The feature that stands out most at this site is a phenylalanine on a target helix, a broad aromatic face with lysine and glutamate close by. The target is DndE, a DNA sulfur modification protein from Gammaproteobacteria, and the binder is a nanobody. DndE belongs to the bacterial machinery that places sulfur in the DNA backbone.

Target sequence: MLPTRGLKLTKETEELLRRLKLKAKVTPNVVSRLAFFKSVESGYRYHDPSIKLDGSLVLDKVTWLGDLTLVIDCTLKMLYPSLDSKELEKAWATHVQHGVKTLRSAKSLVDIV

Starting nanobody sequence: QVQLVESGGGLVQAGGSLRLSCVVSGSSLSNSPMGWYRQAPGKQRELVAAIIGDNLLAYVDSVKGRFTISKDNAKKTVYLQMNSLKPEDTADYFCNLNNLLSLRGFVWGQGTQVTVSS

This is the structural model for those sequences.
């Protein structure tokens, strides 16, 4: 299970989400959920534990994940059954980062507005 | 407007099988995580299974190996095949779609009752 409190992303991911909010008027939480699922669907997988979760925005699990909390927890447990909560946070943040970089280059976000 | 209609519930003896269907109208199934949830009287609604994209299937431990989620994109239908049913599987079953591209994105069906008798 992801930690219930104190979840954060990388600084780089936070900056990308902030720019997308300004450009496309979508909230970071919504974009992070879309990014997560786009990343897992692509076949990309977490395997680099050196990622640093150095973002300044620290939110509860339910604030980040919203109504997808149970689905995202279940997906992470299925993909990474041996990871503990701290490693799962890294996996989640990795998927968000990967997905945001993919979404930034795609025109699909323009159609949201 | 997105609408979800569940069907296939009913009364079955323990060890039996049921197949639930969820027909989606007003949206594509692509890029929308879909799931089955259940709620027993007096309990919180819990996730049972989810399908993400076409191939990524997730199950809670209590149903793993007994239940199978699948979808048919052409029929806009999501299925839950429930085998080896137990009395503790008795609940209202709800289909859910999360449209990740919409700020209002979380849609539920009306539910279908499954009762497993011992």

Numbering runs straight along each chain, so the nanobody positions don't follow an antibody scheme. Structures and binding outcomes alike are computed, not measured: each call rests on a modelled complex and how favorable its interface looks. Whether any of these designs really binds is unknown.

The aromatic residue is target Phe37. In the starting model, binder Pro33 (CDR1) and Ile52 (CDR2) sit against it, and Asn31 hydrogen-bonds to target Lys38. Binder Leu47, Ala50, Leu56 and Ala58 cover a neighboring patch that includes target Val71, Cys74 and Met78. From CDR3, Leu100, Leu101 and Leu103 reach target Val30, Arg33, Leu34 and Ile112, while Asn98 and Phe106 meet Leu68 and Asp67. Each design below makes one change to the incumbent, meaning the best design so far.

We begin in CDR1 with Ser28Thr. Predicted binding is essentially unchanged, so the incumbent stays. Neither the old serine nor the new threonine has a steady contact with the target. The two are also chemically close, both small and carrying a hydroxyl, so a neutral result is unsurprising.

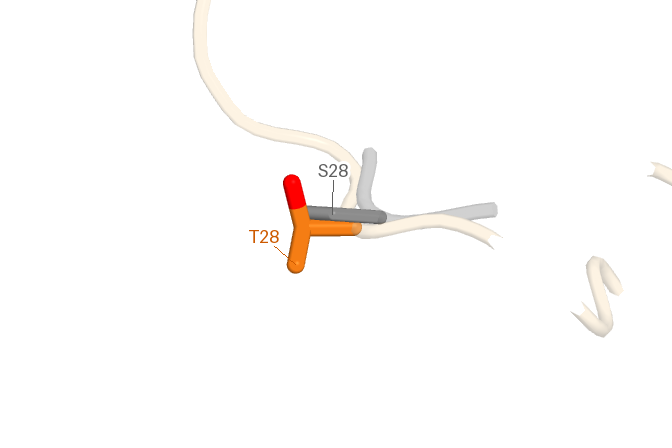
Close-up of Ser28Thr, with the old side chain gray and the new one orange; no target residue is close enough to be drawn. Only one of the repeated predictions is pictured each time, with dashes for its possible hydrogen bonds; the text goes by what most predictions agree on, which may be fewer bonds.

Next comes Ile52Asn, in CDR2. Predicted binding is far weaker, and the incumbent stays. Ile52 lies against target Phe37, Glu41 and Thr75. With asparagine the model no longer settles on a trustworthy placement, so there are no new contacts to interpret. The likely reason is polarity: an amide is a poor replacement for a greasy side chain beside an aromatic ring.

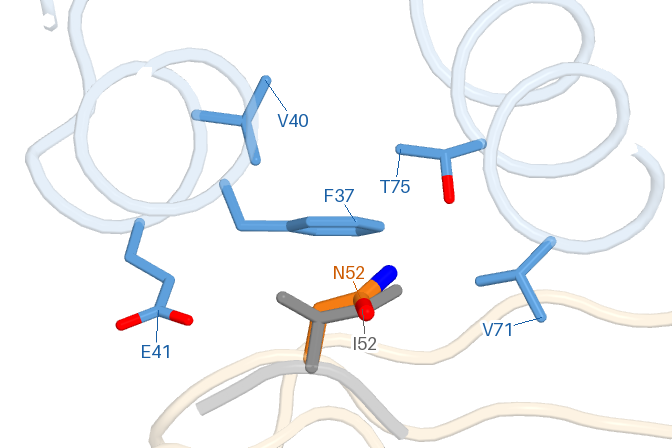
Close-up of Ile52Asn, with the variant laid onto the earlier design's pose, near target Phe37, Val40, Glu41, Val71 and Thr75.

The following design carries Tyr59Gln, at the end of CDR2. This change is predicted to be very harmful, and it is not kept. Tyr59 makes only marginal contact with target Cys74, yet the glutamine version has no reliable modelled placement. So small a contact doesn't explain so large a loss, and the cause stays open.

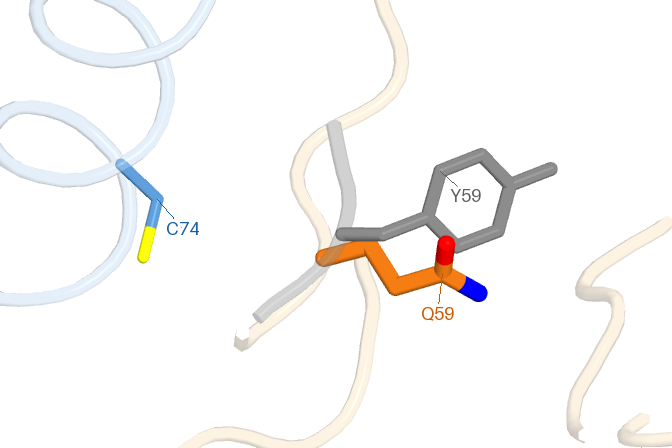
Close-up of Tyr59Gln, with target Cys74 drawn.

Now to CDR3, and Phe106Gly. The modelled interaction gets stronger, and this design becomes the incumbent. Phe106 rests its ring on target Asp67; Gly106 instead makes a hydrogen bond to Asp67 through its backbone. An aromatic ring gains little from a charged carboxylate, so removing the bulk may let the loop fit better. Ala58 loses its firm contact with Cys74 in this model, evidently at no net cost.

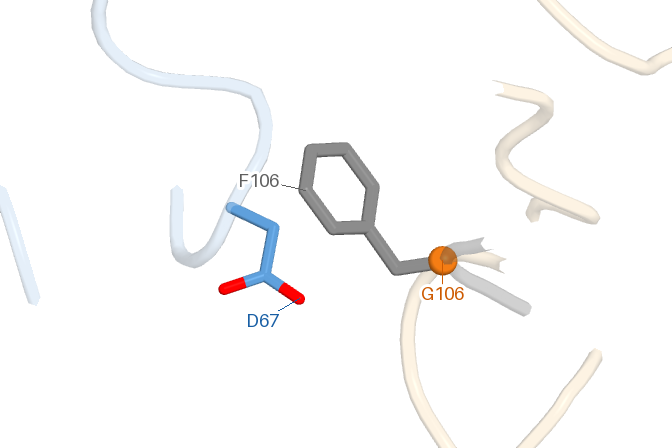
Close-up of Phe106Gly, with target Asp67 drawn.

Pro33Val returns to CDR1. It is favored by the calculation and is carried forward as the new incumbent. Pro33 touches target Phe37 alone, whereas Val33 reaches Phe37, Leu68 and Val71. A branched, nonpolar side chain probably suits that greasy group better. Leu103, over in CDR3, also picks up target Thr27.

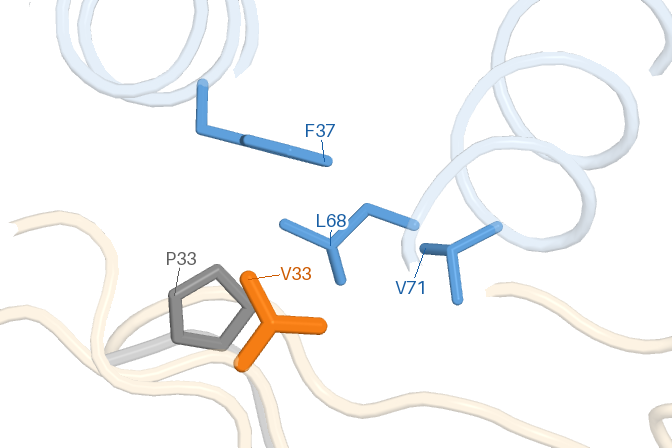
Close-up of Pro33Val, with target Phe37, Leu68 and Val71 drawn.

Ala58Val adds bulk in CDR2. The calculation sees no real difference, and the incumbent stays. Ala58 sits at the margin of target Cys74, Thr75 and Met78, and Val58 makes fuller contact with all three. That extra nonpolar contact doesn't show up as a predicted gain, and the contacts don't say why.

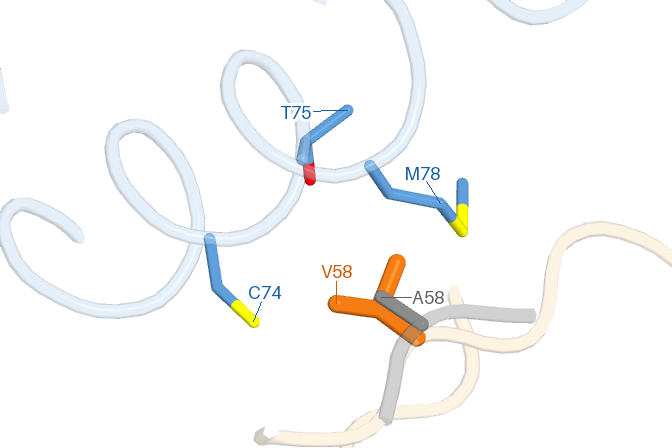
Close-up of Ala58Val, with target Cys74, Thr75 and Met78 drawn.

Asp54Glu, also in CDR2, lengthens an acidic side chain. It is predicted to be harmless, with no gain to carry forward. Before and after, the residue hydrogen-bonds to target Glu41 through its backbone. That link doesn't depend on the side chain, and the charge is the same, which fits the flat result.

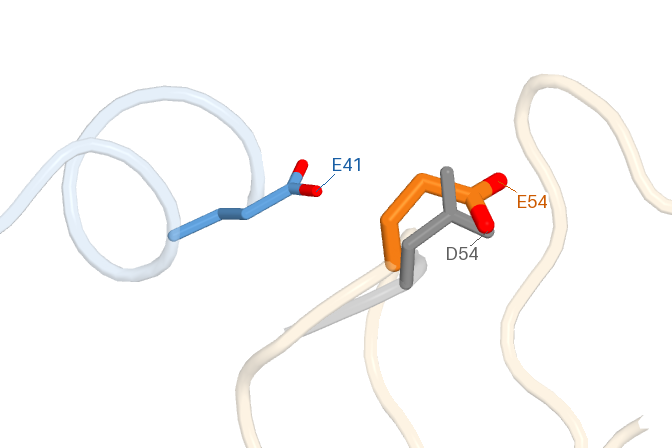
Close-up of Asp54Glu, with target Glu41 drawn.

Ser102Asp puts a negative charge in CDR3. Predicted binding holds level, so the incumbent stays. Ser102 just grazes target Val30, while Asp102 forms a backbone hydrogen bond to Arg33. Other contacts shift too. The Tyr37 side chain hydrogen-bonds to the backbone of Asp67, Leu100 gains a backbone hydrogen bond to Arg33, and Trp108 leans on Asp67. Against that, Leu103 leaves Thr27 and Gly106 loses its hydrogen bond to Asp67. The gains and losses seem to cancel.

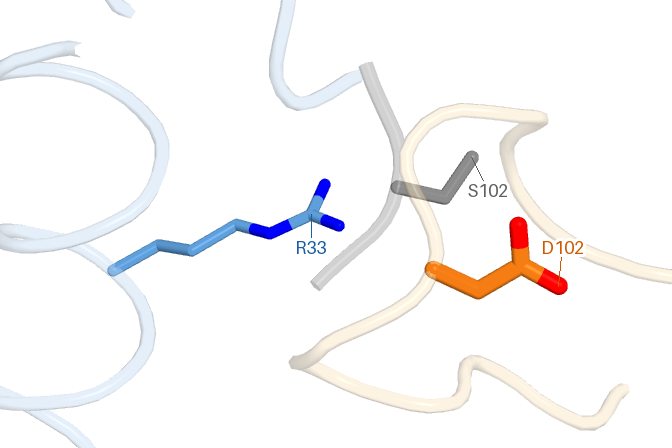
Close-up of Ser102Asp, with target Arg33 drawn.

Leu56Val trims a CDR2 side chain. Predicted binding is weaker, and the change is dropped. Leu56 lies against target Val40; Val56 only skims Met78. The shorter side chain probably can't fill the same space. Its neighbor Leu57 gains contact with Phe37 and Val71 plus a backbone hydrogen bond to Thr75, but Ile52 gives up Val71 and Leu103 gives up Thr27. The new contacts don't make up the difference.

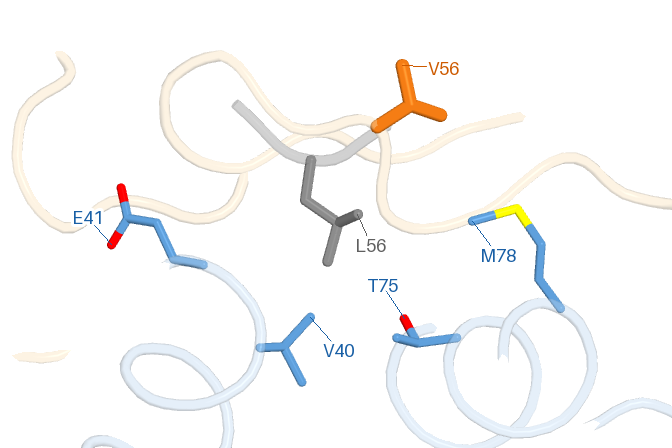
Close-up of Leu56Val, with target Val40, Glu41, Thr75 and Met78 drawn.

Leu100Phe swaps one nonpolar side chain for a larger, aromatic one in CDR3. It is disfavored by the calculation, and the incumbent stays. Both residues contact target Leu34 and Phe37, so the partners are the same. The ring's extra size may simply fit less well there. Leu103 also loses Thr27 in this model.

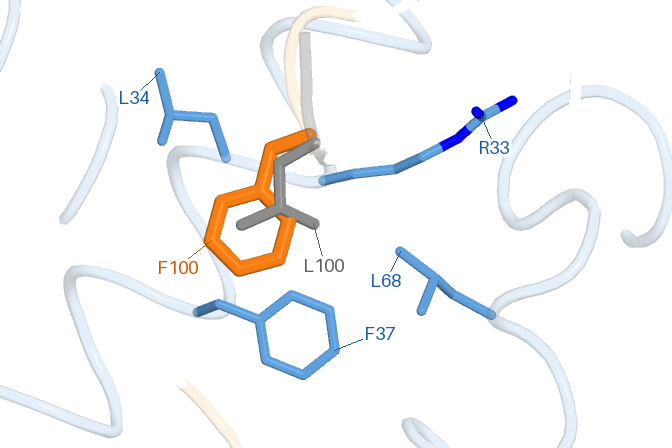
Close-up of Leu100Phe, with target Arg33, Leu34, Phe37 and Leu68 drawn.

Ala58Lys revisits the CDR2 position where valine was neutral. This time the modelled interaction gets far weaker, and the change is not kept. Lys58 does press against target Thr75 and Met78, more firmly than Ala58 does. However, Leu56 loses Val40 and Leu103 loses Thr27. Since valine adds bulk here without harm, the lysine's charge or its greater length is the likelier problem.

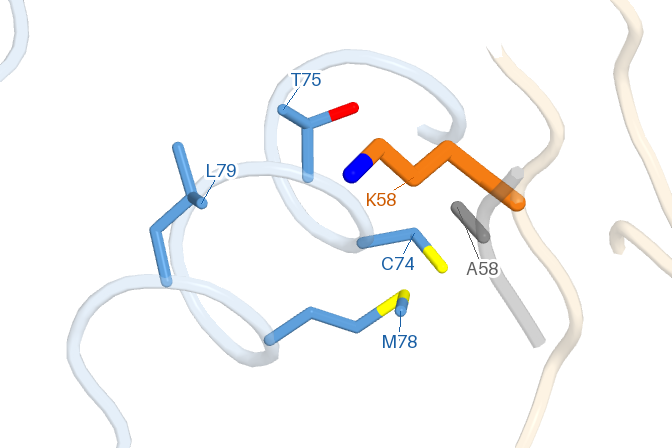
Close-up of Ala58Lys, with target Cys74, Thr75, Met78 and Leu79 drawn.

With Ala50Met, a long side chain replaces a small one at the start of CDR2. The change is predicted to weaken binding severely, so the incumbent stays. Ala50 sits on target Val71, whereas Met50 moves over to Thr75 and Met78. Around it, Val33 loses Leu68, and Leu47 loses both Leu70 and Val71. Methionine is nonpolar like alanine, so size is the probable culprit, pushing good neighbors out of place.

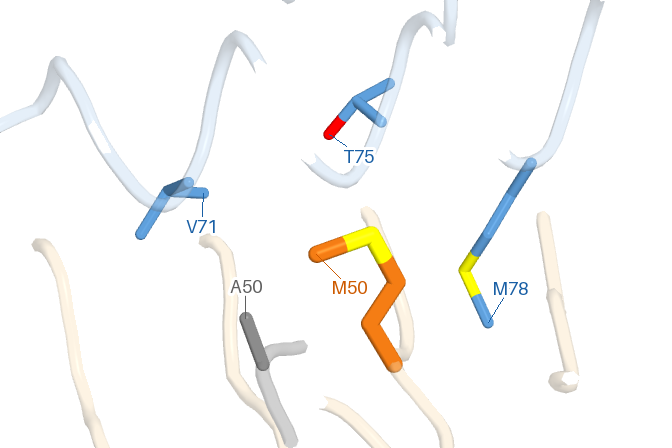
Close-up of Ala50Met, with target Val71, Thr75 and Met78 drawn.

Ser102Gln goes back to CDR3 with a longer, uncharged side chain. Predicted binding stays where it was, and so does the incumbent. Serine and glutamine alike make only glancing contact with target Val30. With so little contact on either side of the change, a flat result makes sense.

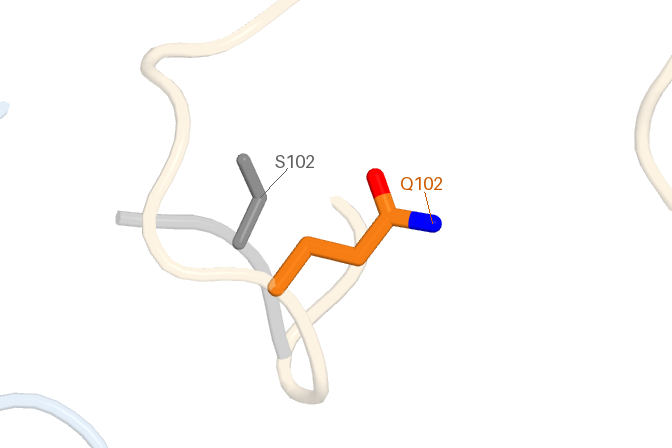
Close-up of Ser102Gln; no target residue is close enough to be drawn.

Leu103Asn trades a greasy CDR3 side chain for a polar one. The change is predicted to be harmless, though it brings no gain and isn't carried forward. Leu103 rests on target Thr27 and Val30; Asn103 is left with faint contacts to those two and Arg33. This leucine apparently contributes little, perhaps because its surroundings are partly polar.

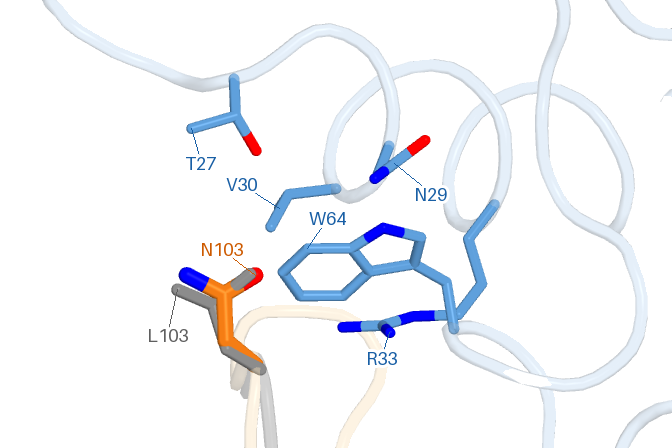
Close-up of Leu103Asn, with target Thr27, Asn29, Val30, Arg33 and Trp64 drawn.

Leu57Glu places an acid in CDR2. Predicted binding is about the same, and the incumbent stays. Leucine or glutamate, the residue only brushes target Met78, so its chemistry seems to matter little. Elsewhere, the Tyr37 side chain hydrogen-bonds to the backbone of Asp67 and also rests on that residue, as does Trp108. Leu103 drops Thr27, and Gly106 drops its hydrogen bond to Asp67.

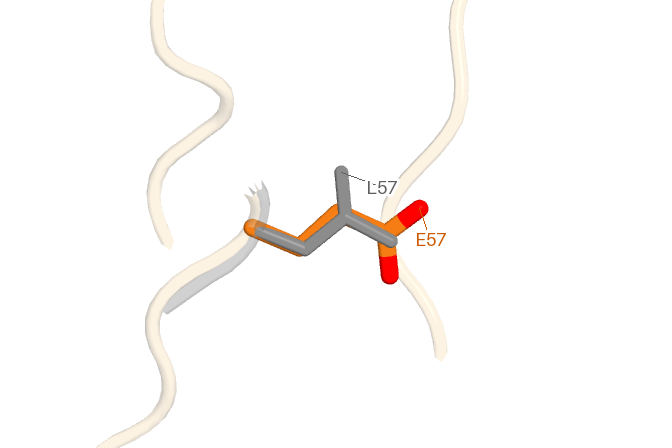
Close-up of Leu57Glu; no target residue is close enough to be drawn.

Val33Asn tests a polar side chain at the CDR1 position that now holds valine. The predicted interaction becomes far weaker, and valine stays. Val33 touches target Phe37, Leu68 and Val71, all nonpolar. For Asn33 the model gives no dependable placement. An amide probably pays a price for being buried among such partners without making up for it.

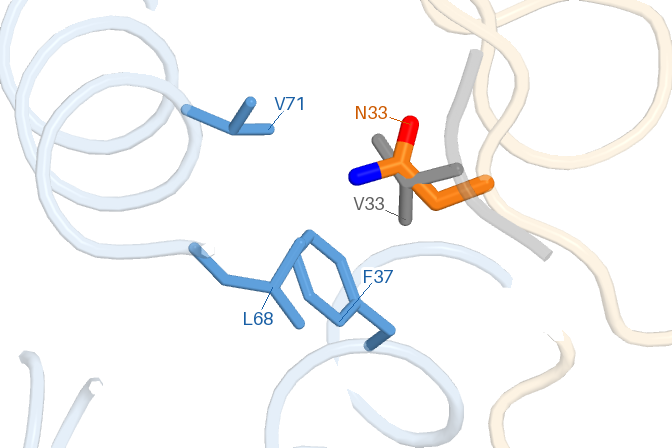
Close-up of Val33Asn, with target Phe37, Leu68 and Val71 drawn.

Gly53Leu gives a side chain to a CDR2 position that has none. It is predicted to strengthen binding, and it becomes the incumbent. Gly53 only brushes target Glu41, while Leu53 covers Phe37, Lys38 and Glu41. The added nonpolar surface against Phe37 is the likely benefit. Asn55 gains a backbone hydrogen bond to Glu41, although Asp54 now sits close to that same glutamate, an unfavorable pairing of like charges.

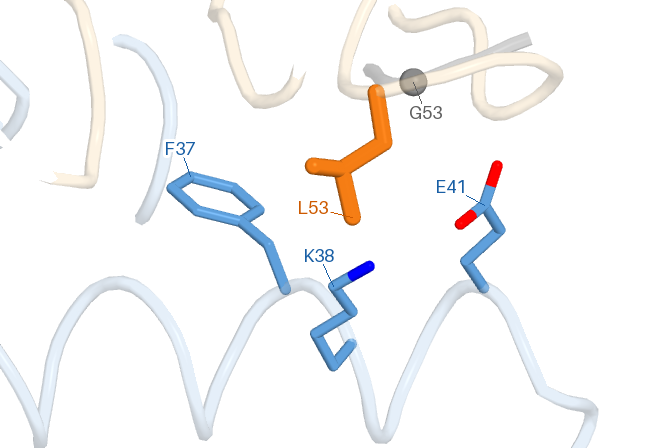
Close-up of Gly53Leu, with target Phe37, Lys38 and Glu41 drawn.

That design is the overall best. It combines Phe106Gly + Pro33Val + Gly53Leu, and its predicted binding is far stronger than the starting nanobody's. Its modelled interface is a confident one, and also shows a salt bridge between binder Asp61 and target Lys77.

Final nanobody sequence: QVQLVESGGGLVQAGGSLRLSCVVSGSSLSNSVMGWYRQAPGKQRELVAAIILDNLLAYVDSVKGRFTISKDNAKKTVYLQMNSLKPEDTADYFCNLNNLLSLRGGVWGQGTQVTVSS

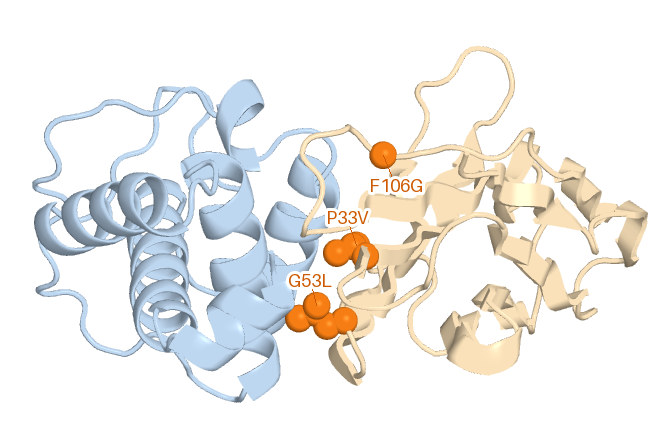
The whole final complex, target pale blue and binder pale orange, with the side chains that differ from the start as orange spheres.

So what does this target want from a binder? The predictions favor nonpolar side chains around Phe37 and Val71. Position 33 does best with valine, ahead of proline and far ahead of asparagine. Position 52 should keep its isoleucine rather than take asparagine, and position 53 gains from leucine over glycine.

Fit matters as much as greasiness. Leucine is preferred to valine at 56 and to phenylalanine at 100, and position 50 should stay small, since methionine is predicted to be very harmful. Position 58 accepts alanine or valine but not lysine. Near Asp67, glycine at 106 is preferred to phenylalanine. Its backbone hydrogen bond may help, but two neutral designs lose that bond, so it doesn't look essential.

Other positions are forgiving of the changes tried: 28, 54, 57, 102 and 103. They look like places to adjust other properties, though each has seen only one or two replacements. Keep Tyr59 as well, with the caveat that its contacts don't explain why glutamine fares so badly. Above all, avoid polar side chains at 33 and 52, and avoid extra bulk at 50. Asp54 is worth watching too: it now lies near Glu41, and the only replacement tried there, glutamate, keeps the same charge.